The target is a DUF3024 domain-containing protein from Actinomadura.

Target sequence: MGQTSLIRYRVRRAVQHRYLEWRALRNRDIVMAHLDALVPPLERRGWRCVKTYEPDVVPVRVPLLRIYGADIAMTLCVLAVPYGLWSYYEAARGRDAWFCPCGDAEWAAETVDEFLRERSSTR

Starting binder sequence: SRRRQRRKRRHLKSGRRALKKKIRRYGRRNGISPELVRAMLDRLDEIFDDALGNPDITVEDVYDQVLDMAEDFNILPLIFQ

The predicted pose of the binder on its target:
């Protein structure tokens, strides 16, 4: 695996990620509904949520949900996954990382809660 | 952890089943050769069997390989329907 092969691999992942972002932007209502659904169960568990669903400007970033505790934070977005479903991804510089499926907001909130508590000494 | 591995296994098994069903339906609806359909299904089984047998392979790794397969077979929109 030489330098050229690694560059081609990175380009392929980047193009695929752009495609997933494009699909999310085409389906903003569904994406925002999945993020909205996550907020009440997260707030019940003591996490503060901030919705960043805009901007209106091109190029457009996918809707984001920022989740805050005392000494930790994470940002989620929603992207399409194979077989016609949606999942929460941890948004990061560069490439977003798959986190857990959408569809069961209570289960997703429990997963986020567990993840954040494991990484924090407080909330 | 044990809990995370159970979630991974359940998610992967359900995803494989759903995706194979989509590919078979697509083949029937569009007159795709049985040989080509078989090749797609065999590749999926390779990807998912590897992931189920190796705890170091993540769900994201599986999705990356499924996306690669979908591009190689020119079925990228199908797998998201």
């Amino acid at each position: 695996m030489g330098q050229t092969s690694l560059i081609r691999y990175r380009v392929r992942r980047a193009v695929q990620h752009r495609y997933l972002e494009w699909r999310a932007l085409r389906n903003r209502d569904i994406v925002m509904a999945h993020l909205d659904a996550l907020v009440p169960p997260l707030e019940r568990r003591g996490w503060r949520c901030v919705k960043t669903y805009e901007p209106d400007v091109v190029p457009v970033r996918v809707p984001l949900l920022r989740i805050y505790g005392a000494d930790i934070a994470m940002t989620l977005c929603v992207l399409a996954v194979p077989y016609g479903l949606w999942s929460y991804y941890e948004a990061a510089r560069g490439r977003d990382a798959w986190f857990c499926p959408c569809g069961d907001a209570e289960w997703a909130a429990e997963t986020v809660d567990e993840f954040l508590r494991e990484r924090s000494s407080t909330r | 952890s044990r809990r995370r591995q159970r979630r991974k296994r359940r998610h992967l098994k359900s995803g494989r089943r759903a995706l194979k069903k989509k590919i078979r339906r697509y083949g029937r609806r569009n007159g795709i050769s049985p040989e080509l359909v078989r090749a797609m299904l065999d590749r999926l089984d390779e990807i998912f069997d590897d992931a189920l047998g190796n705890p170091d392979i993540t769900v994201e790794d599986v999705y990356d390989q499924v996306l690669d397969m979908a591009e190689d077979f020119n079925i990228l929109p199908l797998i998201f329907q």

Every structure and binding outcome here comes from computation, not from experiment.

## Mutant 1

The starting binder is the first template, the design to beat. What happens on changing its aspartate 72 to threonine and glutamine 81 to phenylalanine?

Result: The pair is expected to hurt. In the template, Asp72 forms a salt bridge with target Arg12, and the terminal Gln81 makes a backbone hydrogen bond to target Gly84. Threonine gives up the charge, but the mutant cannot be placed reliably on the target, so the cause remains open.

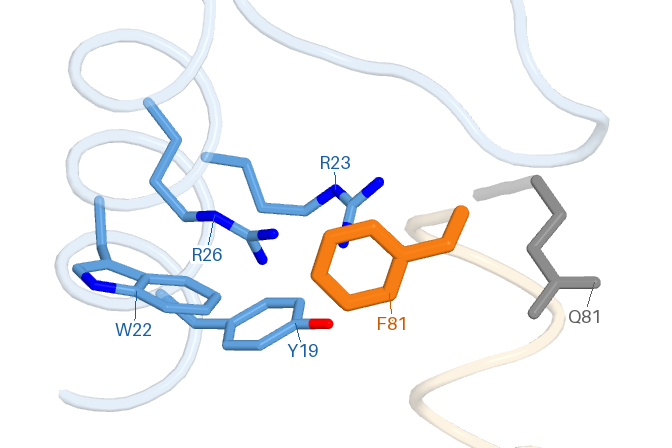
Glutamine 81 to phenylalanine is overlaid on the template's pose, with the old side chain gray, the new one orange, and target Tyr19, Trp22, Arg23 and Arg26 blue. These views use one predicted model apiece and draw its polar contacts as dashes; the text follows the consensus of the predictions, so the two can differ.

## Mutant 2

How does the binder fare with arginine 3 to tyrosine and leucine 67 to valine?

Result: It underperforms badly in silico. Binder Arg3, in helix 1, pairs with target Glu110, while binder Leu67, in helix 3, rests against target Gln16. The substitutions remove a charge and shorten a hydrophobic side chain. Either could matter, and no dependable model of the complex emerges.

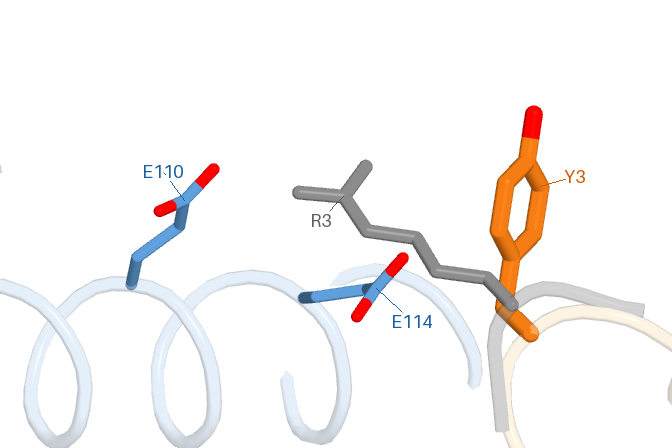
Arginine 3 to tyrosine is overlaid on the template's pose near target Glu110 and Glu114.

## Mutant 3

What follows from glycine 15 to tyrosine and valine 66 to tryptophan?

Result: The combination is predicted to be very harmful. Binder Gly15 only grazes target Tyr83, and binder Val66 sits against target Pro82. Large rings may crowd this target loop, although the mutant's placement is too uncertain to show it.

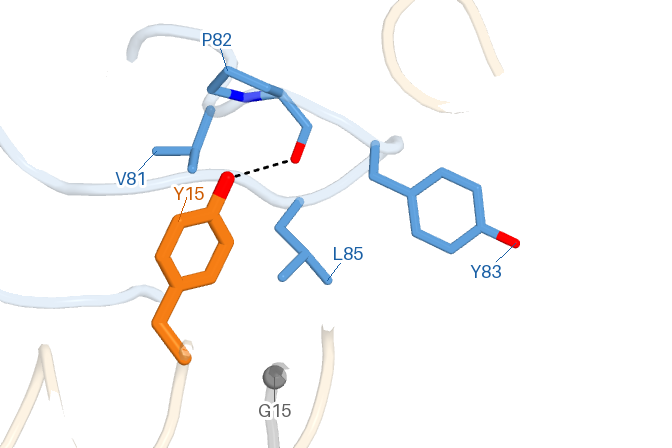
Glycine 15 to tyrosine appears beside target Val81, Pro82, Tyr83 and Leu85.

## Mutant 4

In helix 1, what is the effect of arginine 4 to tyrosine with serine 14 to leucine?

Result: This mutant outperforms the template in silico and replaces it. Binder position 4 trades a salt bridge with target Glu118 for contact with target Trp98. The new Leu14 reaches target Pro101, where serine had no lasting partner. Both substitutions cover nonpolar surface, which plausibly helps, though neither is tested alone.

The binder also shifts. Its Arg3 and Arg6 now pair with target Glu118 and Glu114, while its Tyr63, Asp64 and Val66 lose their packing against target Trp98, Arg13 and Pro82, respectively.

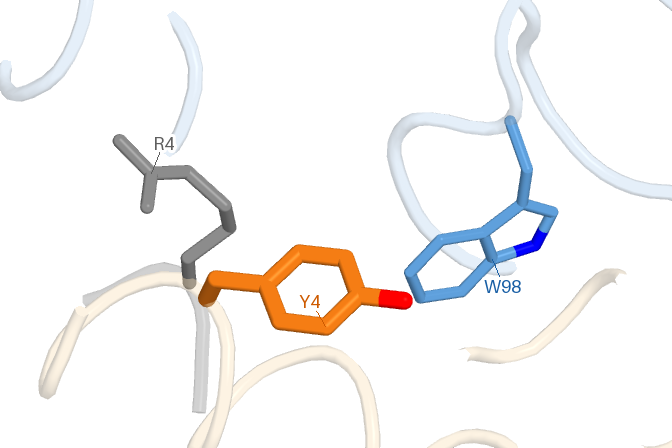
Arginine 4 to tyrosine is shown by target Trp98, with the old binder overlaid on the new pose.

## Mutant 5

What about arginine 7 to alanine and leucine 12 to methionine?

Result: The pair is predicted to be harmless, but brings no gain and is not kept. Binder Arg7 lies against target Trp98, Phe99, Cys100, Trp107 and Thr111, and hydrogen bonds to the Phe99 backbone. Alanine retains only Trp98 and Cys100, and binder position 12 loses a faint contact with target Tyr83. New packing elsewhere, including binder Arg3 against target Thr111 and Phe115, may compensate.

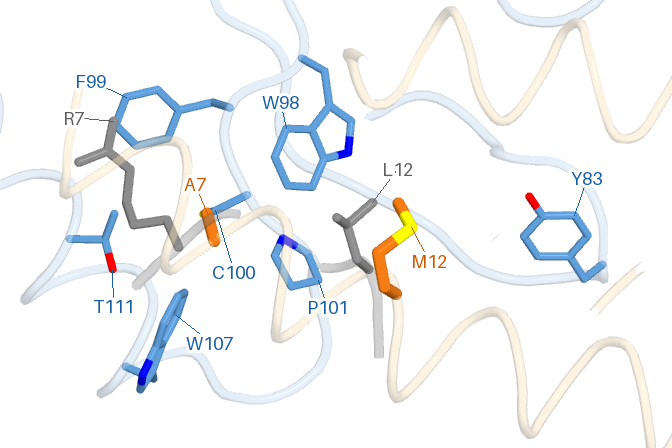
Arginine 7 to alanine and leucine 12 to methionine appear with target residues including Tyr83, Trp98, Cys100 and Trp107.

## Mutant 6

How do arginine 7 to phenylalanine and phenylalanine 80 to methionine affect the design?

Result: They are expected to hurt greatly, and leave the binding arrangement unresolved. A phenyl ring cannot reproduce the hydrogen bond from binder Arg7 to target Phe99. In helix 4, methionine replaces a ring that leans on target Tyr19, so either site could be responsible.

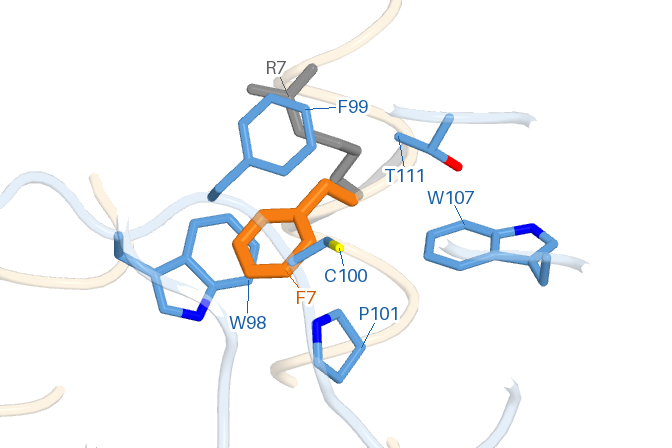
Arginine 7 to phenylalanine is overlaid on the template's pose among target Trp98, Phe99, Cys100 and Trp107.

## Mutant 7

What does arginine 7 to leucine do by itself?

Result: This single substitution is predicted to be very harmful, with no trustworthy placement on the target. Lost arginine contacts seem an incomplete explanation, since alanine is tolerated in mutant 5. Perhaps the site by target Trp98 and Trp107 accepts a slender, flexible chain or a small one, but fits branched leucine poorly.

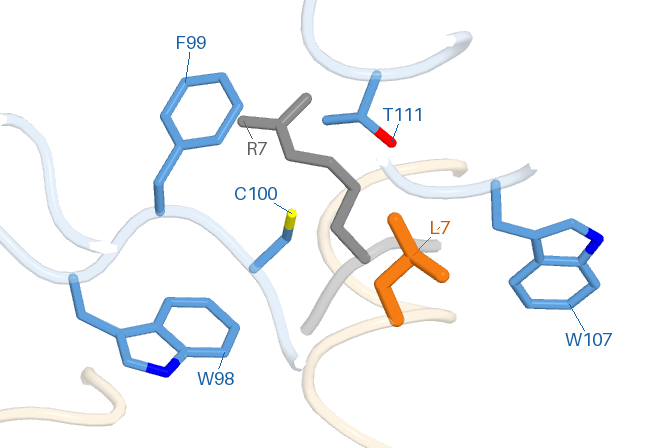
Arginine 7 to leucine is shown with target Trp98, Phe99, Cys100, Trp107 and Thr111.

## Mutant 8

What comes of arginine 10 to methionine plus valine 59 to tyrosine?

Result: The mutant underperforms by a wide margin in silico. Binder Arg10 lies along target Pro101 and Trp107 and forms a salt bridge with target Asp104, which methionine cannot do. Binder Val59 touches target Trp98, where tyrosine may be too large. Without a reliable structure, both explanations are tentative.

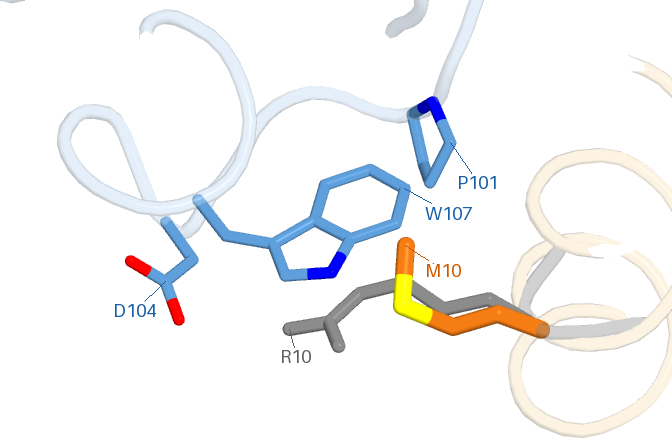
Arginine 10 to methionine is overlaid on the template's pose near target Pro101, Asp104 and Trp107.

## Mutant 9

How does tyrosine 4 to phenylalanine compare with the template?

Result: Removing the hydroxyl is expected to hurt. Either ring at binder position 4 sits against target Trp98, so the contacts do not explain the preference for tyrosine.

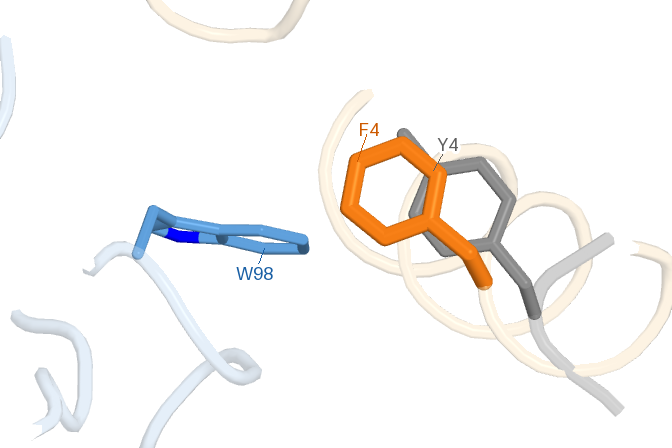
Tyrosine 4 to phenylalanine appears next to target Trp98.

## Mutant 10

What is the effect of arginine 6 to tyrosine?

Result: The mutant performs about equally in silico, and the template stays. Binder position 6 exchanges a salt bridge with target Glu114 for packing and a hydrogen bond with target Trp107. The new interactions appear to offset the lost one.

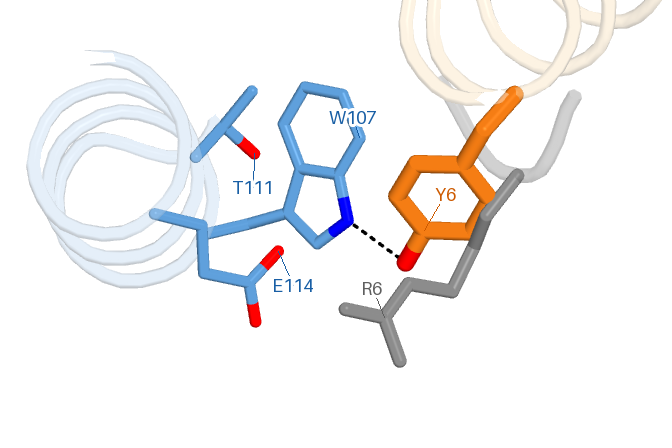
Arginine 6 to tyrosine is shown with target Trp107, Thr111 and Glu114.

## Mutant 11

What happens with histidine 11 to phenylalanine?

Result: The substitution is predicted to be harmful. Binder His11 nestles among target Val81, Tyr83, Trp98 and Pro101, and phenylalanine keeps all but Pro101. Hydrogen bonds appear from binder Glu60 and Asp64 to target Arg13 and Tyr9, apparently without making up the difference. The site may prefer a smaller, polar ring.

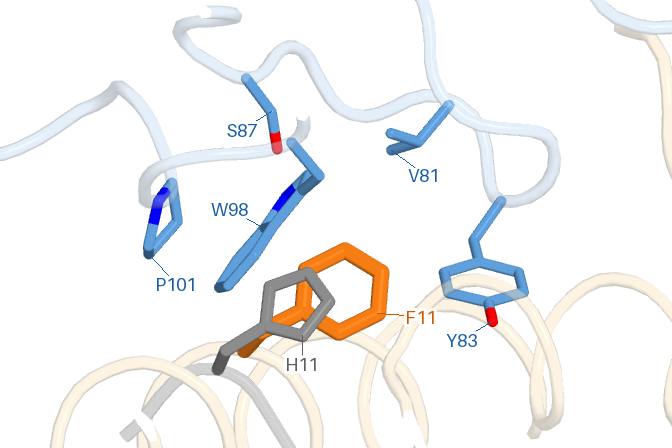
Histidine 11 to phenylalanine appears among target Val81, Tyr83, Trp98 and Pro101.

## Mutant 12

In helix 3, how does tyrosine 63 to glutamate fare?

Result: It is expected to help, and this mutant becomes the template. Binder Glu63 keeps the hydrogen bond to target Tyr89 and the contact with target Pro82, while giving up the ring's contacts with target Val81 and Tyr83. A carboxylate may be the better partner for the Tyr89 hydroxyl. Other gains could contribute: binder Asp64 and Leu67 settle against target Arg13 and Pro82, and binder Gln81 makes a backbone hydrogen bond with target Arg23.

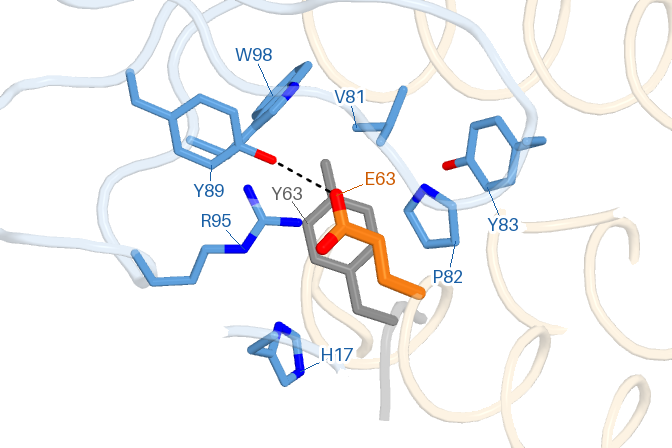
Tyrosine 63 to glutamate is shown with target residues including Val81, Pro82, Tyr83, Tyr89 and Arg95.

## Mutant 13

With Glu63 in the template, what does histidine 11 to phenylalanine do?

Result: Here it underperforms severely in silico. Binder His11 hydrogen bonds to target Tyr83 in this template. Phenylalanine touches the same neighbors but cannot make that bond, which may explain the larger penalty. The bond between binder Gln81 and target Arg23 also disappears.

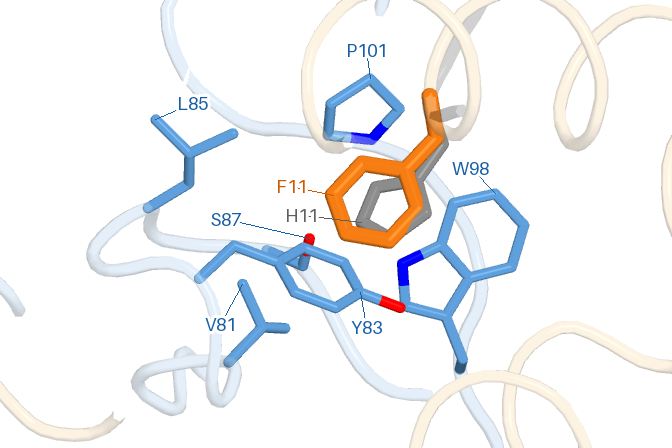
Histidine 11 to phenylalanine is drawn with target Val81, Tyr83, Leu85, Ser87, Trp98 and Pro101.

## Mutant 14

What follows from tyrosine 4 to arginine and leucine 14 to phenylalanine?

Result: Together they are expected to hurt greatly. Binder Arg4 bonds to the backbone of target Trp98 instead of packing against that residue, and its salt bridge with target Glu90 brings it near the like charge of target Arg93. Binder Phe14 loses leucine's contact with target Pro101. Binder Arg10 also leaves Pro101, and the salt bridges to target Glu114 vanish, suggesting that helix 1 is less well seated.

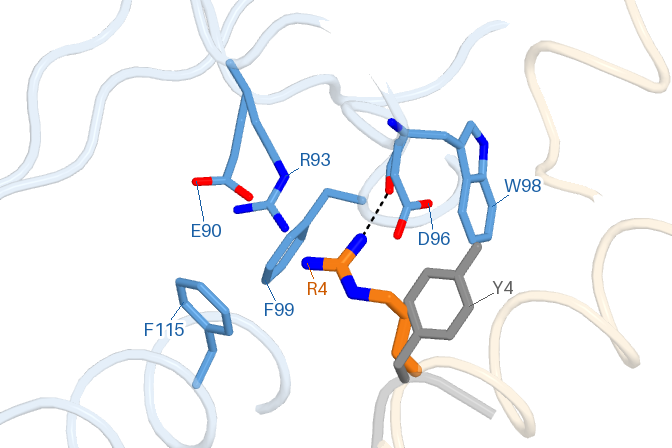
Tyrosine 4 to arginine appears with target residues including Glu90, Arg93 and Trp98.

## Mutant 15

How does the design respond to glutamate 71 to aspartate?

Result: The shorter acid is predicted to be harmful. From helix 3, binder Glu71 forms salt bridges with target Arg12 and Arg13 and a hydrogen bond with target Gln16. Aspartate has the same charge yet only brushes Arg12, so reach probably matters here.

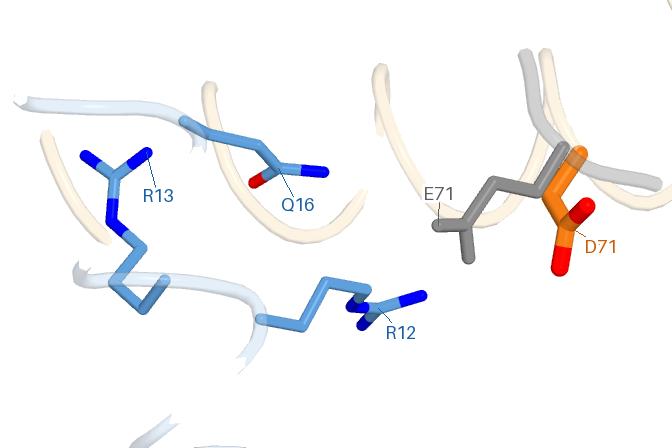
Glutamate 71 to aspartate is shown by target Arg12, Arg13 and Gln16.

## Mutant 16

What about tyrosine 4 to arginine with leucine 76 to phenylalanine?

Result: In silico, the mutant underperforms heavily. Binder Phe76 gains contact with target Tyr19, whereas leucine only skims target Gln16. Binder Arg4, however, again swaps packing against target Trp98 for a bond to its backbone. Sharing this substitution with mutant 14 makes it the likelier cause, though neither mutant isolates it.

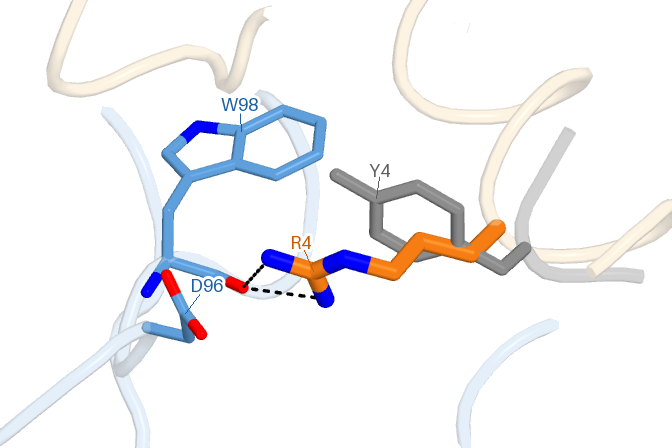
Tyrosine 4 to arginine is drawn beside target Asp96 and Trp98.

## Mutant 17

What do glycine 15 to phenylalanine and leucine 67 to tryptophan bring?

Result: The pair is predicted to be very harmful. Binder Phe15 makes only glancing contact with target Pro82 and Leu85, while binder position 67 moves from target Arg13 and Pro82 to Arg12 and Gln16. Binder His11 loses both its packing and its hydrogen bond with target Tyr83, so the added bulk may disturb the fit around that loop.

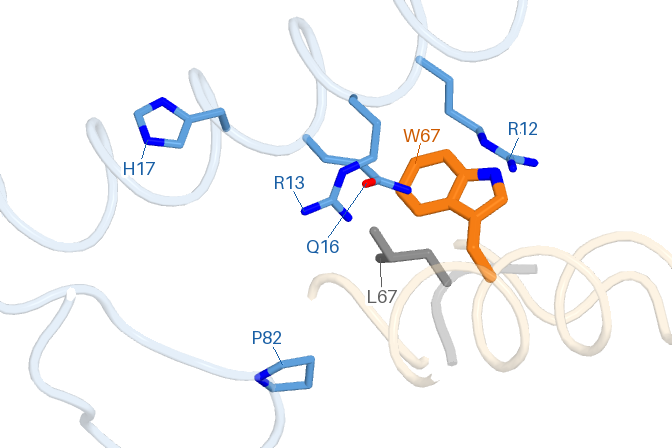
Leucine 67 to tryptophan appears among target Arg12, Arg13, Gln16, His17 and Pro82.

## Mutant 18

How do arginine 7 to tryptophan and valine 62 to methionine fare?

Result: They are expected to hurt substantially, and the model settles on no convincing complex. Binder Val62 has no persistent target partner, whereas binder Arg7 fits closely against target Trp98, Phe99 and Trp107. Poor tolerance of hydrophobic bulk at position 7 would agree with mutants 6 and 7, but methionine may contribute.

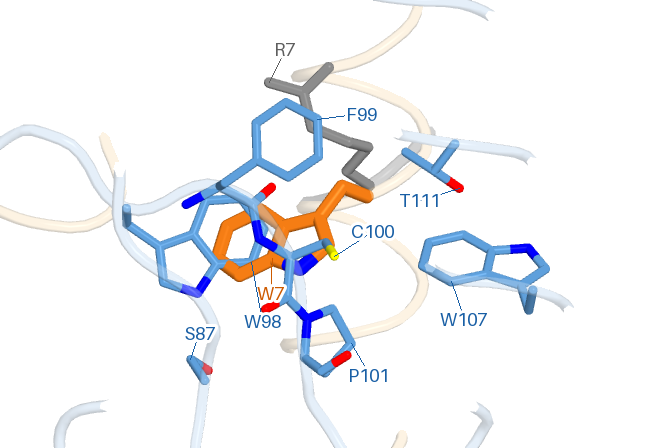
Arginine 7 to tryptophan is overlaid on the template's pose among target Trp98, Phe99, Cys100 and Trp107.

## Mutant 19

What happens with arginine 3 to serine and leucine 44 to alanine?

Result: The mutant outperforms the template in silico, and both substitutions are kept. Binder Ser3 gives up arginine's salt bridges with target Glu114 and Glu118, and position 44, in binder helix 2, has no stable target contact before or after. Elsewhere, binder Val62 and Glu63 gain contact with target Tyr83 and Val81, while binder Asp64 loses its packing against target Arg13. A subtle resettling is possible, but contacts at the substituted sites do not explain the gain.

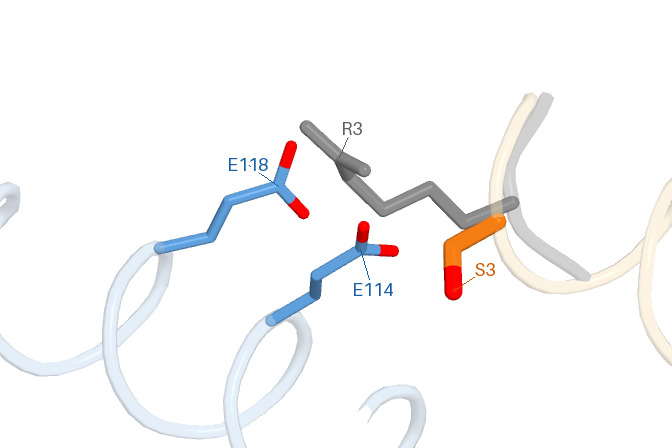
Arginine 3 to serine is shown near target Glu114 and Glu118.

## What the target wants

The best design overall is mutant 19, which far outperforms the start in silico. It carries arginine 3 to serine, arginine 4 to tyrosine, serine 14 to leucine, leucine 44 to alanine and tyrosine 63 to glutamate.

Final binder sequence: SRSYQRRKRRHLKLGRRALKKKIRRYGRRNGISPELVRAMLDRADEIFDDALGNPDITVEDVEDQVLDMAEDFNILPLIFQ

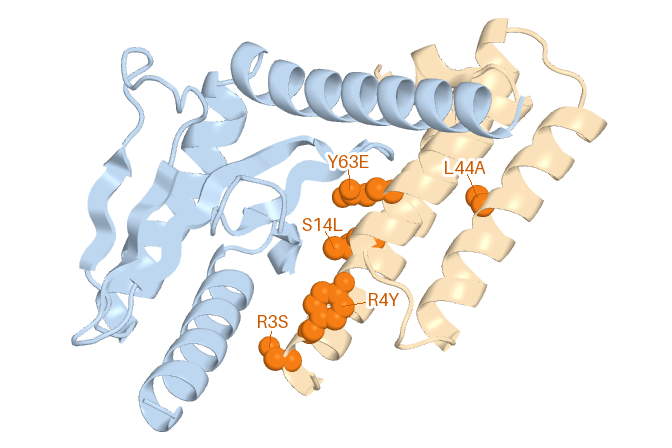
The final complex has the target in pale blue and the binder in pale orange, with side chains that differ from the start as orange spheres.

The predictions favor a binder whose helix 1 covers the target surface around Trp98, Pro101 and Trp107. The preferred set is tyrosine at position 4, leucine at 14, arginine at 10 to pair with target Asp104, and histidine at 11 to combine packing with a hydrogen bond to target Tyr83. Arginine suits position 7, although alanine appears tolerable, and position 6 accepts arginine or tyrosine.

On binder helix 3, they favor well-placed acids: Glu63 for target Tyr89, Asp68 for target Arg13, and the long Glu71 for target Arg12, Arg13 and Gln16. Moderate hydrophobic side chains, binder Val62, Val66 and Leu67, line the target's Pro82 and Tyr83 loop. From helix 4, binder Ile79 adds contact with Pro82, and binder Phe80 covers target Gln16, Tyr19 and Leu20.

The clearest things to avoid in the binder, according to single substitutions, are leucine at 7, phenylalanine at 4 or 11, and aspartate at 71. With less certainty, since they come from paired substitutions, the predictions also disfavor arginine at 4 and large rings at 7, 15, 59, 66 and 67.